Side-chain replacements in a minibinder against a bacterial Abi-like protein

The site on this bacterial Abi-like protein poses a problem of mixed chemistry. Lysine, arginine and glutamate side chains lie close to a tyrosine and several isoleucines, on a surface made of both helices and loops. A binder has to cover nonpolar surface while leaving nearby charged and polar groups either paired with partners or open to water. The binder examined here is a helical miniprotein of 63 residues. All structures are computed models of the complex, and all outcomes are predictions drawn from them rather than measurements.

Target sequence: MKKALNIDQQIAKLKSHGMEFDNEEKAKEILLDIGYYRLGFYSFPFETTFPRINNRDHKLKKGTTFKSVYDLYEFDTKLRRILLNALDRIEVNIRTQIIYTVSNYYTDSPTWFANPDIMKSDFISNFDIMVYKAMQDNPIIKRHHQRYPDDKYPPAWKTIEFMTLGNIVSLYKSIKSERLKYIIAQHYGCSTGVFINYLDTIRVIRNRCAHGSCIYNISIPIGIKAIPANIDRDSRHNINGVIAVIKYILGTISKNRKEDLNNEIISTFKNIQSQETKKIVADCTKIII

Starting binder sequence: MIDFTKFSNKELKTLLFEVFDVASANGFDQDDYSKGIYKDDPLAQLLFGISEEIEEILEERSQ

Backbone model:
């Protein structure tokens, strides 16, 4: 295990890799703020061996500056926050549509998520451990059980409110009725298969954004369905395709929110100061502004 | 061979819902179909083959 480096030693190590500095005092502040290891995720595309992940020597391309690497970090951070805001809107809307549509389809089953005639057995058998355990400390859930001690679960509109996006994706997939899944998907202009693909896509990006993971260079293993989000053939696995899905779904909810998202993304790209970073971003994202 | 292009959108949507109800009654679902789980099940292949063809036609007509 390598020895911890103080800030001066970290600067010296970055210089030994070929990093240039215009303002070392600013660089020290940034290293204390975000950390040497985290900065490394953003220096990677500036390495001479990029995109190789094995046997890296960490030598940087000639002319790589600390500011250029930090500009990439700032871009990625801003994009994560913009996408998280859009994803929160999408999550609320999708939750509401599932609750409304399913509850009004099965009006005699207020706890339909636990009904074996409606939901797949795997979902029901895992519900307590995978879903309900996490919400038992919620005051609203506790109050329901205090008032109705014989109820195993509150009704769907209360219980599902506190589910995560991952839980909502699993809930949707576990509905037995293919007709009902199609009706829900068609609200967003999708076939069931496309809607599942888009839900999986937003689940992946939501998790990465929430954990502060790099998104400029995300790679989606399963190809994103091109229609109806109009995703270019070259973008079915990258952040450009992911953004297209987010814009598409958000646009089915609100044209104004879609336009605001588009403008915020454009602004984030245009505000990159370093030309080297603009080139790296264009190459990694396949988005050219 | 049935030529689904000869049916109206109303007729196609009615048929699509019946196909989905039969699939559900047999415990089939679209996600497992897309994963290839039913590759050796002729009924699932028939039902989702029909639904995919109908959905393609409806999508083309909506453009």
């Amino acid at each position: 295990m390598k020895k911890a480096l103080n800030i001066d030693q970290q600067i010296a190590k970055l210089k030994s890799h070929g990093m240039e500095f215009d303002n070392e005092e600013k660089a020290k502040e940034i290293l204390l703020d975000i950390g040497y290891y985290r900065l490394g995720f953003y220096s990677f595309p500036f390495e001479t061996t990029f995109p190789r992940i094995n046997n890296r020597d960490h030598k940087l391309k000639k002319g790589t500056t600390f500011k250029s690497v930090y500009d990439l970090y700032e871009f990625d951070t801003k994009l994560r926050r913009i996408l998280l805001n859009a994803l929160d809107r999408i999550e609320v809307n999708i939750r509401t549509q599932i609750i409304y549509t399913v509850s009004n389809y099965y009006t005699d089953s207020p706890t339909w998520f636990a009904n074996p005639d409606i939901m797949k057995s795997d979902f029901i058998s895992n519900f307590d451990i995978m879903v309900y355990k996490a919400m038992q400390d919620n005051p609203i859930i506790k109050r329901h059980h205090q008032r109705y001690p014989d109820d195993k679960y509150p009704p769907a509109w209360k219980t599902i409110e506190f589910m995560t996006l991952g839980n909502i994706v699993s809930l949707y997939k576990s509905i037995k009725s293919e007709r009902l899944k199609y009706i829900i998907a068609q609200h967003y202009g999708c076939s069931t298969g496309v809607f599942i693909n888009y839900l999986d896509t937003i689940r992946v990006i939501r998790n990465r954004c929430a954990h502060g993971s790099c998104i400029y260079n995300i790679s989606i293993p399963i190809g994103i369905k091109a229609i109806p989000a109009n995703i270019d053939r070259d973008s079915r696995h990258n952040i450009n395709g992911v953004i297209a899905v987010i814009k598409y779904i958000l646009g089915t909810i609100s044209k104004n929110r879609k336009e605001d998202l588009n403008n915020e993304i454009i602004s984030t790209f245009k505000n990159i100061q370093s030309q080297e970073t603009k080139k790296i971003v264009a190459d990694c994202t396949k988005i050219i502004i | 061979m049935i030529d689904f292009t000869k049916f109206s959108n109303k007729e196609l949507k009615t048929l699509l819902f019946e196909v989905f109800d039969v699939a559900s009654a047999n415990g089939f679902d679209q996600d497992d179909y897309s994963k290839g789980i039913y590759k050796d099940d002729p009924l699932a292949q028939l039902l989702f083959g029909i639904s995919e063809e109908i959905e393609e036609i409806l999508e083309e007509r909506s453009q």

In the starting model, binder helix 1 lies against the target stretch from Lys176 to Ile183, with further contacts from the following loop and from helices 2 and 3. Each variant makes one replacement in the reference, meaning the best design so far, and is compared with it. The starting binder is the first reference.

(1) Binder Asp32 to Trp, in helix 2, gives a large predicted loss. The aspartate has no persistent contact with the target, and the variant cannot be placed reliably, so contacts do not explain the result. A bulky indole may disturb the local fold or crowd the edge of the interface. Asp32 stays.

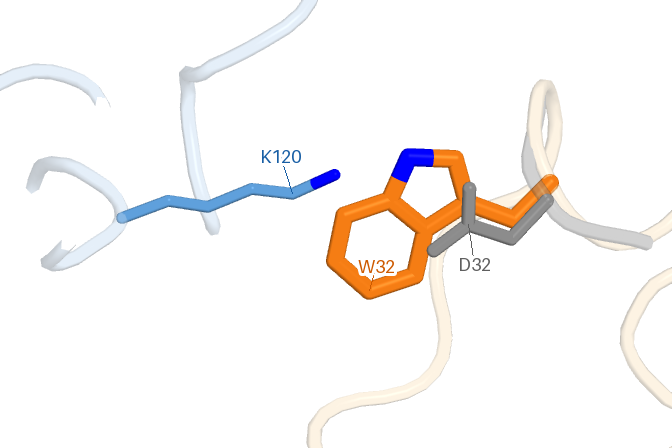
Binder Asp32 to Trp overlaid on the reference pose near target Lys120, with the old side chain in gray, the new one in orange and the target residue in blue. Dashes in these pictures mark polar contacts in a single prediction; the description keeps to bonds found in a majority of the models.

(2) With binder Glu55 to Asp, in helix 3, the modelled interaction gets weaker. Glu55 rests against target Tyr182, whereas the position of the variant is uncertain. Aspartate keeps the charge but is one methylene shorter, which suggests that reach toward the tyrosine matters. The reference is unchanged.

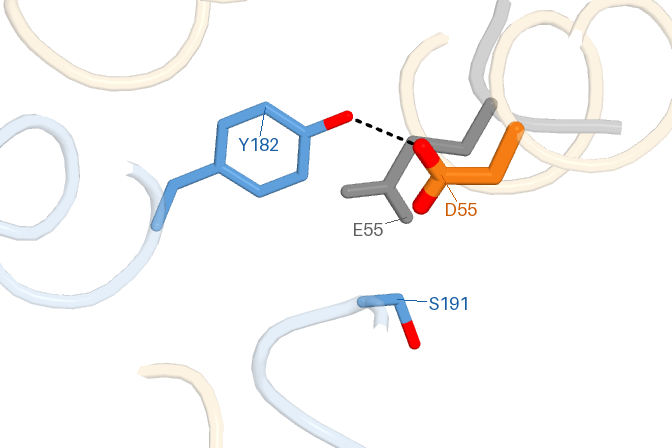
Binder Glu55 to Asp, with target Tyr182 and Ser191.

(3) The variant carrying binder Phe20 to Ile, in helix 1, is expected to be a weaker binder. The phenyl ring lies against target Glu178, Arg179 and Tyr182, and no dependable arrangement emerges with isoleucine. Although also hydrophobic, a short, branched side chain probably cannot cover the same surface as a flat ring. Phe20 is retained.

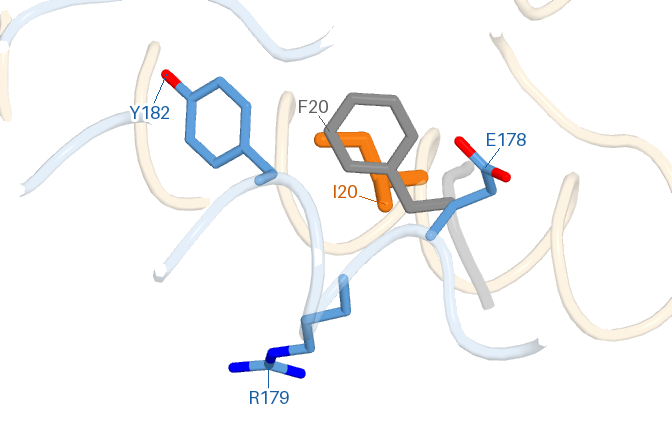
Binder Phe20 to Ile, with target Glu178, Arg179 and Tyr182.

(4) Binder Leu16 to Tyr, in helix 1, is far inferior by the score. Leucine makes a nonpolar contact with target Tyr182, while the variant has no well-defined placement. The space beside the target ring may suit a compact aliphatic group better than a longer, rigid phenol. Leu16 is kept.

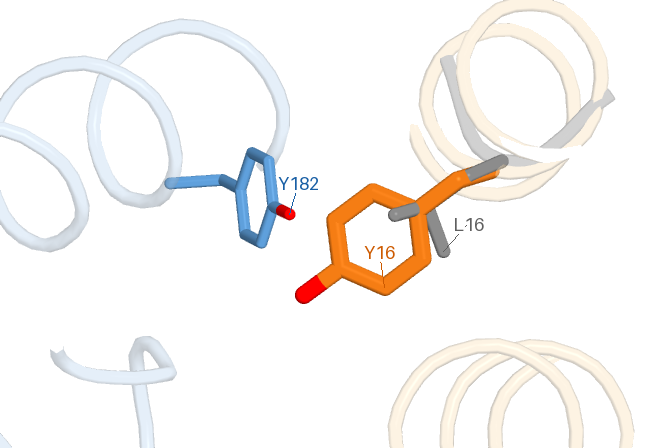
Binder Leu16 to Tyr overlaid on the reference pose, beside target Tyr182.

(5) A large predicted loss follows from binder Phe20 to Tyr. The replacement adds only a hydroxyl to the ring that meets target Glu178, Arg179 and Tyr182, yet the complex is no longer modelled with confidence. The hydroxyl plausibly lacks room, or gives up water without finding a hydrogen-bond partner. The reference keeps phenylalanine.

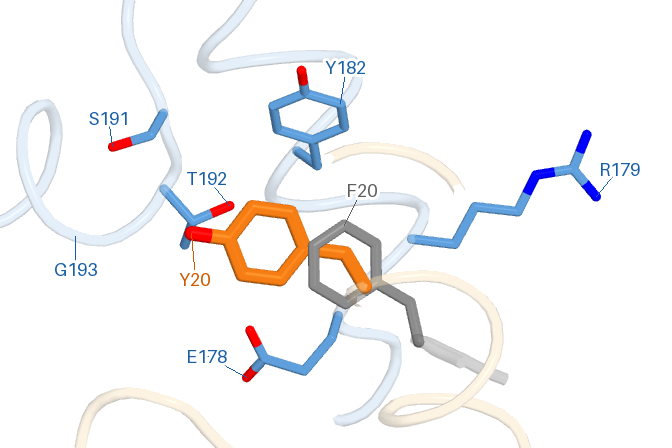
Binder Phe20 to Tyr, with target Glu178, Arg179, Tyr182 and Ser191 to Gly193.

(6) Binder Lys13 to Ala, in helix 1, makes the modelled interaction much weaker. Lys13 only grazes target Tyr182, and the variant's contacts are unresolved, so the size of the effect has no clear source at the interface. The lysine may contribute through the binder's own structure or charge balance, and it stays in place.

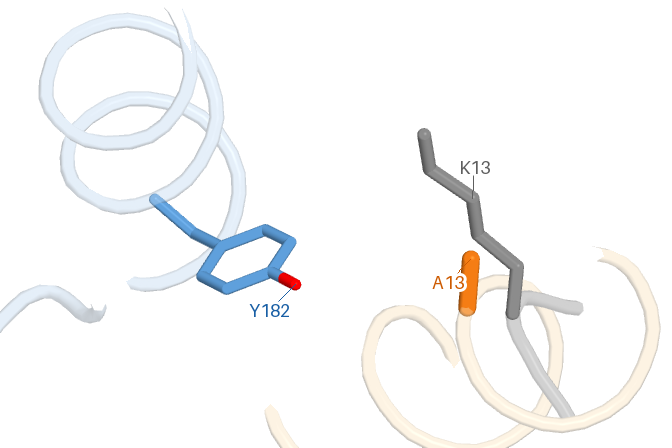
Binder Lys13 to Ala, beside target Tyr182.

(7) Binder Asp29 to Asn, in the loop after helix 1, is expected to give a much weaker binder. The aspartate lies against target Lys120 and forms a salt bridge with it, but also sits near the like charge of target Glu178. Asparagine is similar in size and neutral, and yields no trustworthy pose. It may forfeit the salt bridge while leaving an amide that fits poorly. The replacement is dropped.

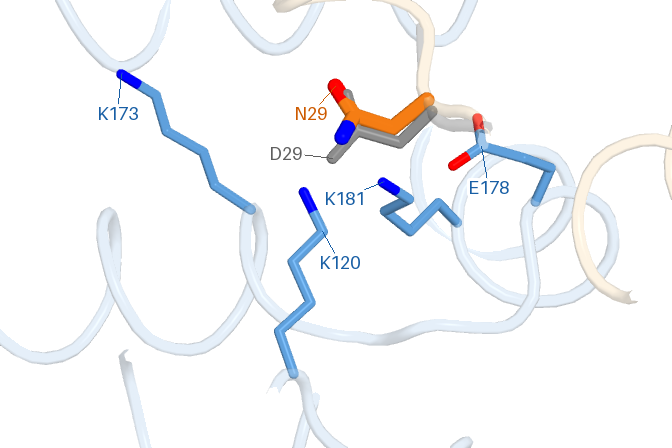
Binder Asp29 to Asn overlaid on the reference pose, with target Lys120, Lys173, Glu178 and Lys181.

(8) For binder Asp21 to Glu, in helix 1, the predicted loss is large. Asp21 forms a salt bridge with target Arg179, and with glutamate the binder's position becomes uncertain. Since the charge is conserved, the likely problem is geometry: an extra methylene can displace the carboxylate and adds flexibility. Asp21 remains.

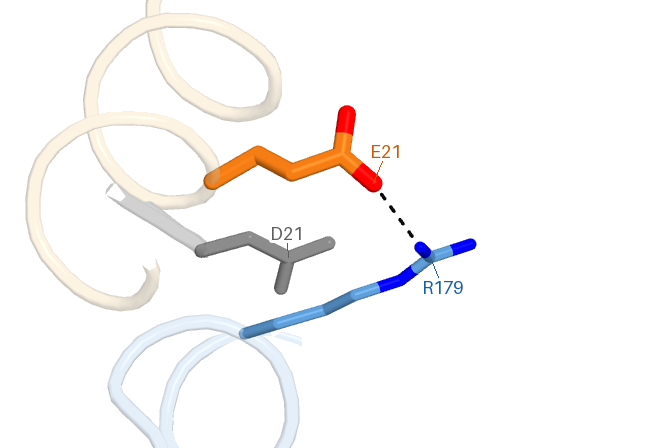
Binder Asp21 to Glu, beside target Arg179.

(9) Binder Asp29 to Ser gives a predicted gain. The salt bridge to target Lys120 and the like-charge approach to Glu178 both disappear, and serine only brushes target Lys120, Glu178 and Lys181. Removing the charge cannot be the whole explanation, because asparagine does that too. A side chain that is small as well as neutral may fit better among these mixed charges. This variant becomes the reference.

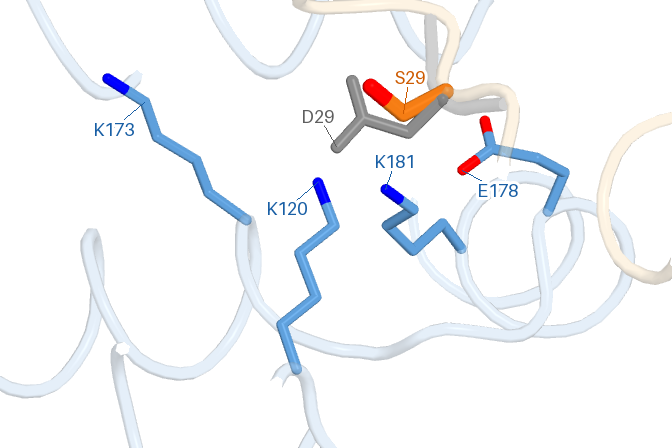
Binder Asp29 to Ser, with target Lys120, Lys173, Glu178 and Lys181.

(10) With binder Phe20 to Trp, the design is far inferior by the score. The indole meets target Glu178, Arg179 and Tyr182, just as the phenyl ring does. Elsewhere, binder Ser29 gains a hydrogen bond to target Lys120, and binder Gln30 reaches target Gly193. These contacts do not account for the loss, though the larger ring may fit less comfortably. Phe20 stays.

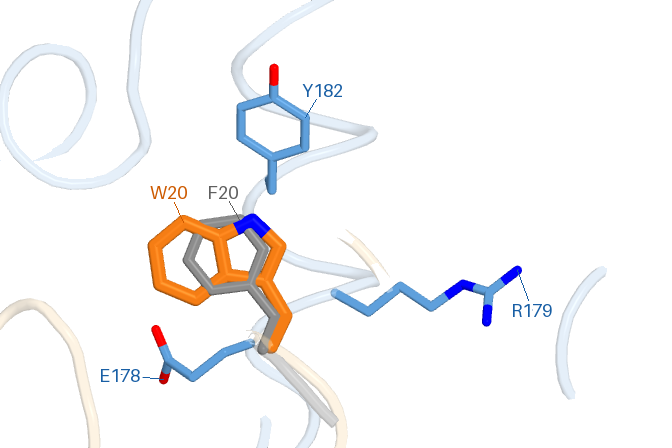
Binder Phe20 to Trp, with target Glu178, Arg179 and Tyr182.

(11) Binder Ser24 to Gln, in helix 1, weakens the modelled interaction. Serine hydrogen-bonds to the backbone of target Lys176 and Glu178, whereas glutamine merely rests against target Lys176 and Ser177. The longer side chain probably carries its polar group past those backbone partners. The added Ser29 and Gln30 contacts of variant 10 recur without offsetting the loss, and Ser24 is retained.

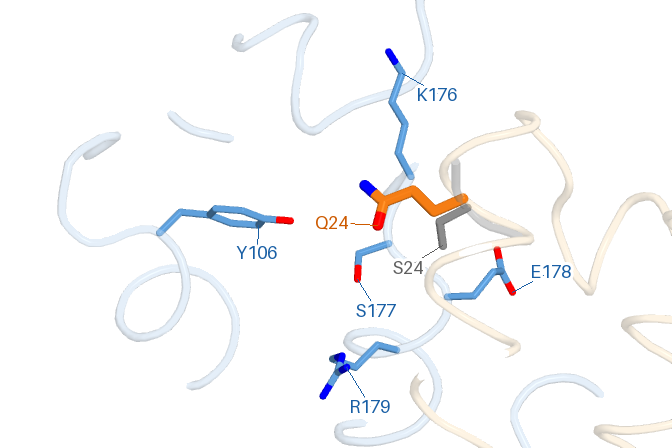
Binder Ser24 to Gln, with target Tyr106 and Lys176 to Arg179.

(12) The variant with binder Phe20 to Asn is expected to be a far weaker binder. Ring packing against target Glu178, Arg179 and Tyr182 gives way to a poorly defined complex. A small polar amide presumably cannot replace that nonpolar surface. Together with isoleucine, tyrosine and tryptophan, this points to a need for both the shape and the hydrophobicity of phenylalanine, which is kept.

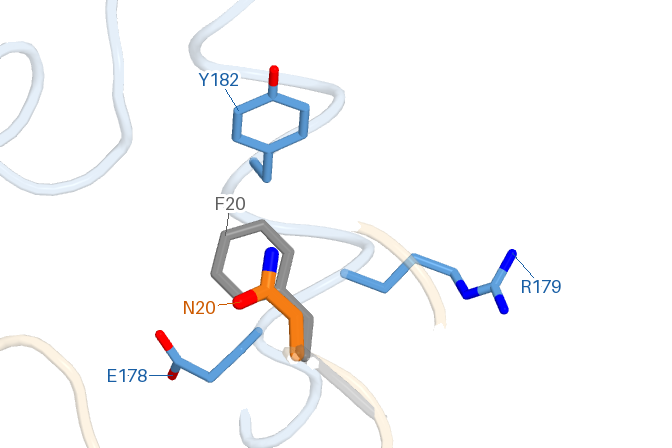
Binder Phe20 to Asn overlaid on the reference pose, with target Glu178, Arg179 and Tyr182.

(13) With binder Glu55 to His, the modelled interaction gets stronger. Histidine preserves the packing against target Tyr182, adds a hydrogen bond to it and also contacts target Ser191. An imidazole offers a flat face and polar nitrogens, a plausible match for a tyrosine. Binder Asp31 now touches target Lys173. The added Ser29 and Gln30 contacts appear as well, but they also occur in variants 10 and 11, so they do not by themselves signal a gain. His55 joins Ser29 in the reference.

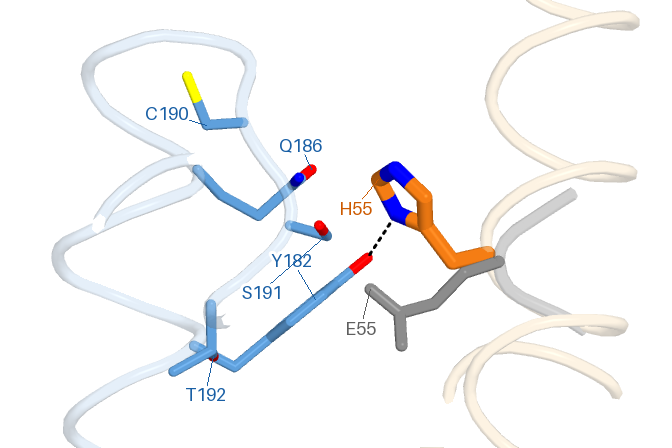
Binder Glu55 to His, with target Tyr182, Gln186 and Cys190 to Thr192.

(14) Binder Gln30 to Arg, in helix 2, brings a large predicted loss. Gln30 hydrogen-bonds through its backbone to target Glu178 and lies against target Thr192 and Gly193. Arginine holds no lasting contact, and the binder shifts on the target. The long, charged side chain may not fit against this surface, and the resulting movement could explain why even a backbone bond is lost. Gln30 remains.

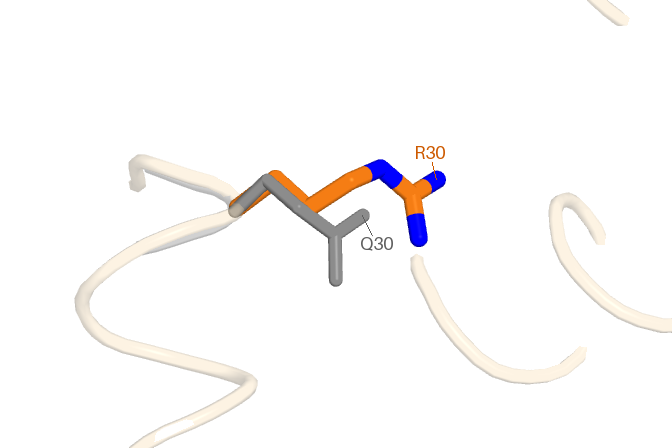
Binder Gln30 to Arg, with the reference binder overlaid on the variant's pose and no target residue near enough to be drawn.

(15) Binder His55 to Gln is much inferior by the score. Glutamine still touches target Tyr182, but the hydrogen bond to it and the contact with target Ser191 are gone. An amide can form hydrogen bonds in principle, so the advantage of histidine probably lies in how its rigid ring presents a polar atom. The reference keeps His55.

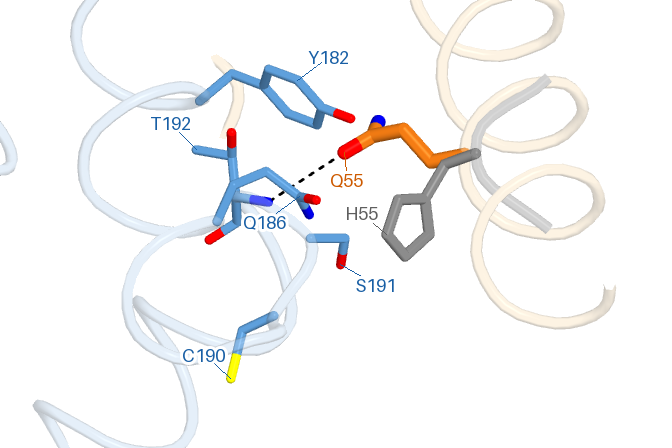
Binder His55 to Gln, with target Tyr182, Gln186 and Cys190 to Thr192.

(16) Binder Glu59 to Tyr, in helix 3, is expected to give a much stronger binder. Glutamate makes only glancing contact with target Gly189, whereas tyrosine settles against target Ile227 and Pro228. These nonpolar loop residues offer little to a carboxylate but suit an aromatic ring, so the gain likely comes from extending the interface over them. Tyr59 is carried into the reference.

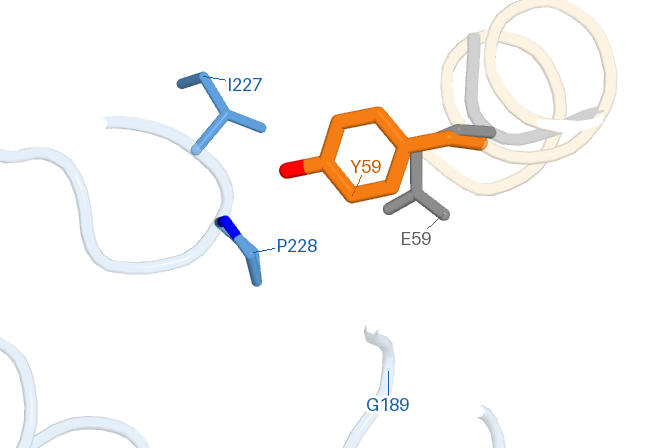
Binder Glu59 to Tyr, with target Gly189, Ile227 and Pro228.

(17) Binder Ser24 to Thr leaves the modelled interaction essentially unchanged. Threonine keeps the hydrogen bond to the backbone of target Glu178, loses the one to Lys176 and gains packing against Ser177. Unlike glutamine, it holds a hydroxyl close to the helix, which may be what this position requires. With no clear advantage to the replacement, Ser24 stays.

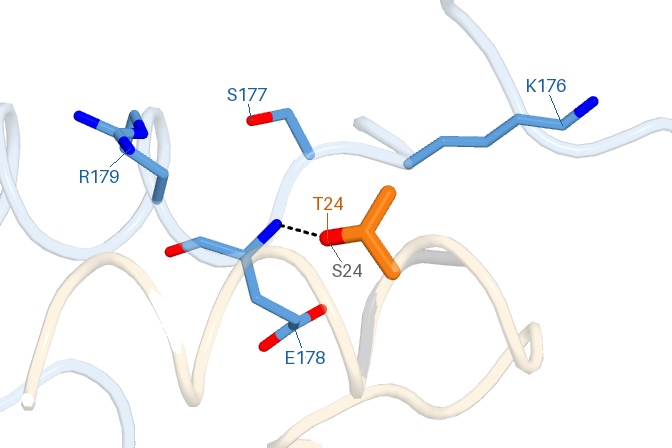
Binder Ser24 to Thr, with target Lys176, Ser177, Glu178 and Arg179.

The best design overall is variant 16, which combines Asp29 to Ser, Glu55 to His and Glu59 to Tyr. It is far superior to the starting binder by the score, and its interface is modelled with confidence.

Final binder sequence: MIDFTKFSNKELKTLLFEVFDVASANGFSQDDYSKGIYKDDPLAQLLFGISEEIHEILYERSQ

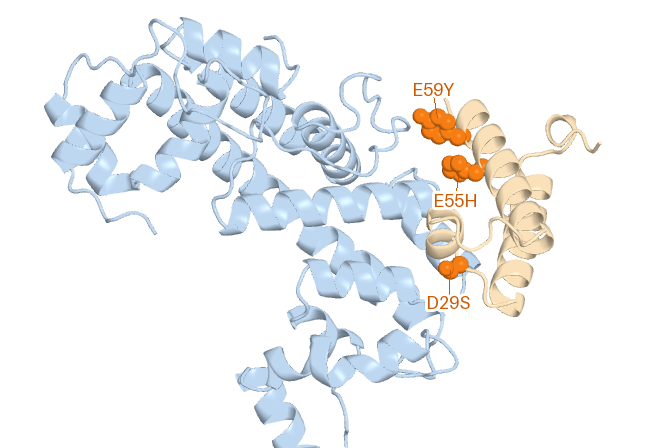
The whole final complex, with the target in pale blue, the binder in pale orange and the side chains that differ from the start as orange spheres.

The predictions favor a binder that surrounds target Tyr182 with closely fitted side chains. On binder helix 1 these are Leu16, Phe17 and Phe20. Position 20 prefers phenylalanine to every alternative tried, and position 16 prefers leucine to tyrosine. Phe17, which also contacts target Arg179 and Ile183, is untested. On helix 3, the favored residues are a histidine at position 55, which both packs against and hydrogen-bonds to target Tyr182, and a tyrosine at position 59, which covers target Ile227 and Pro228.

Around this core, the predictions favor polar side chains of particular lengths. The binder does best with aspartate at position 21 for target Arg179, serine or threonine at 24 for the backbone of target Glu178, serine at 29 beside target Lys120, and glutamine at 30 against target Thr192 and Gly193. They argue against the larger side chains tried at binder positions 16, 20, 30 and 32, against glutamine at 24 or 55, and against trimming Lys13 to alanine, despite its marginal contact. Chemical similarity is a poor guide at this site, since Phe20 to Tyr, Asp21 to Glu and Asp29 to Asn each bring a large predicted loss.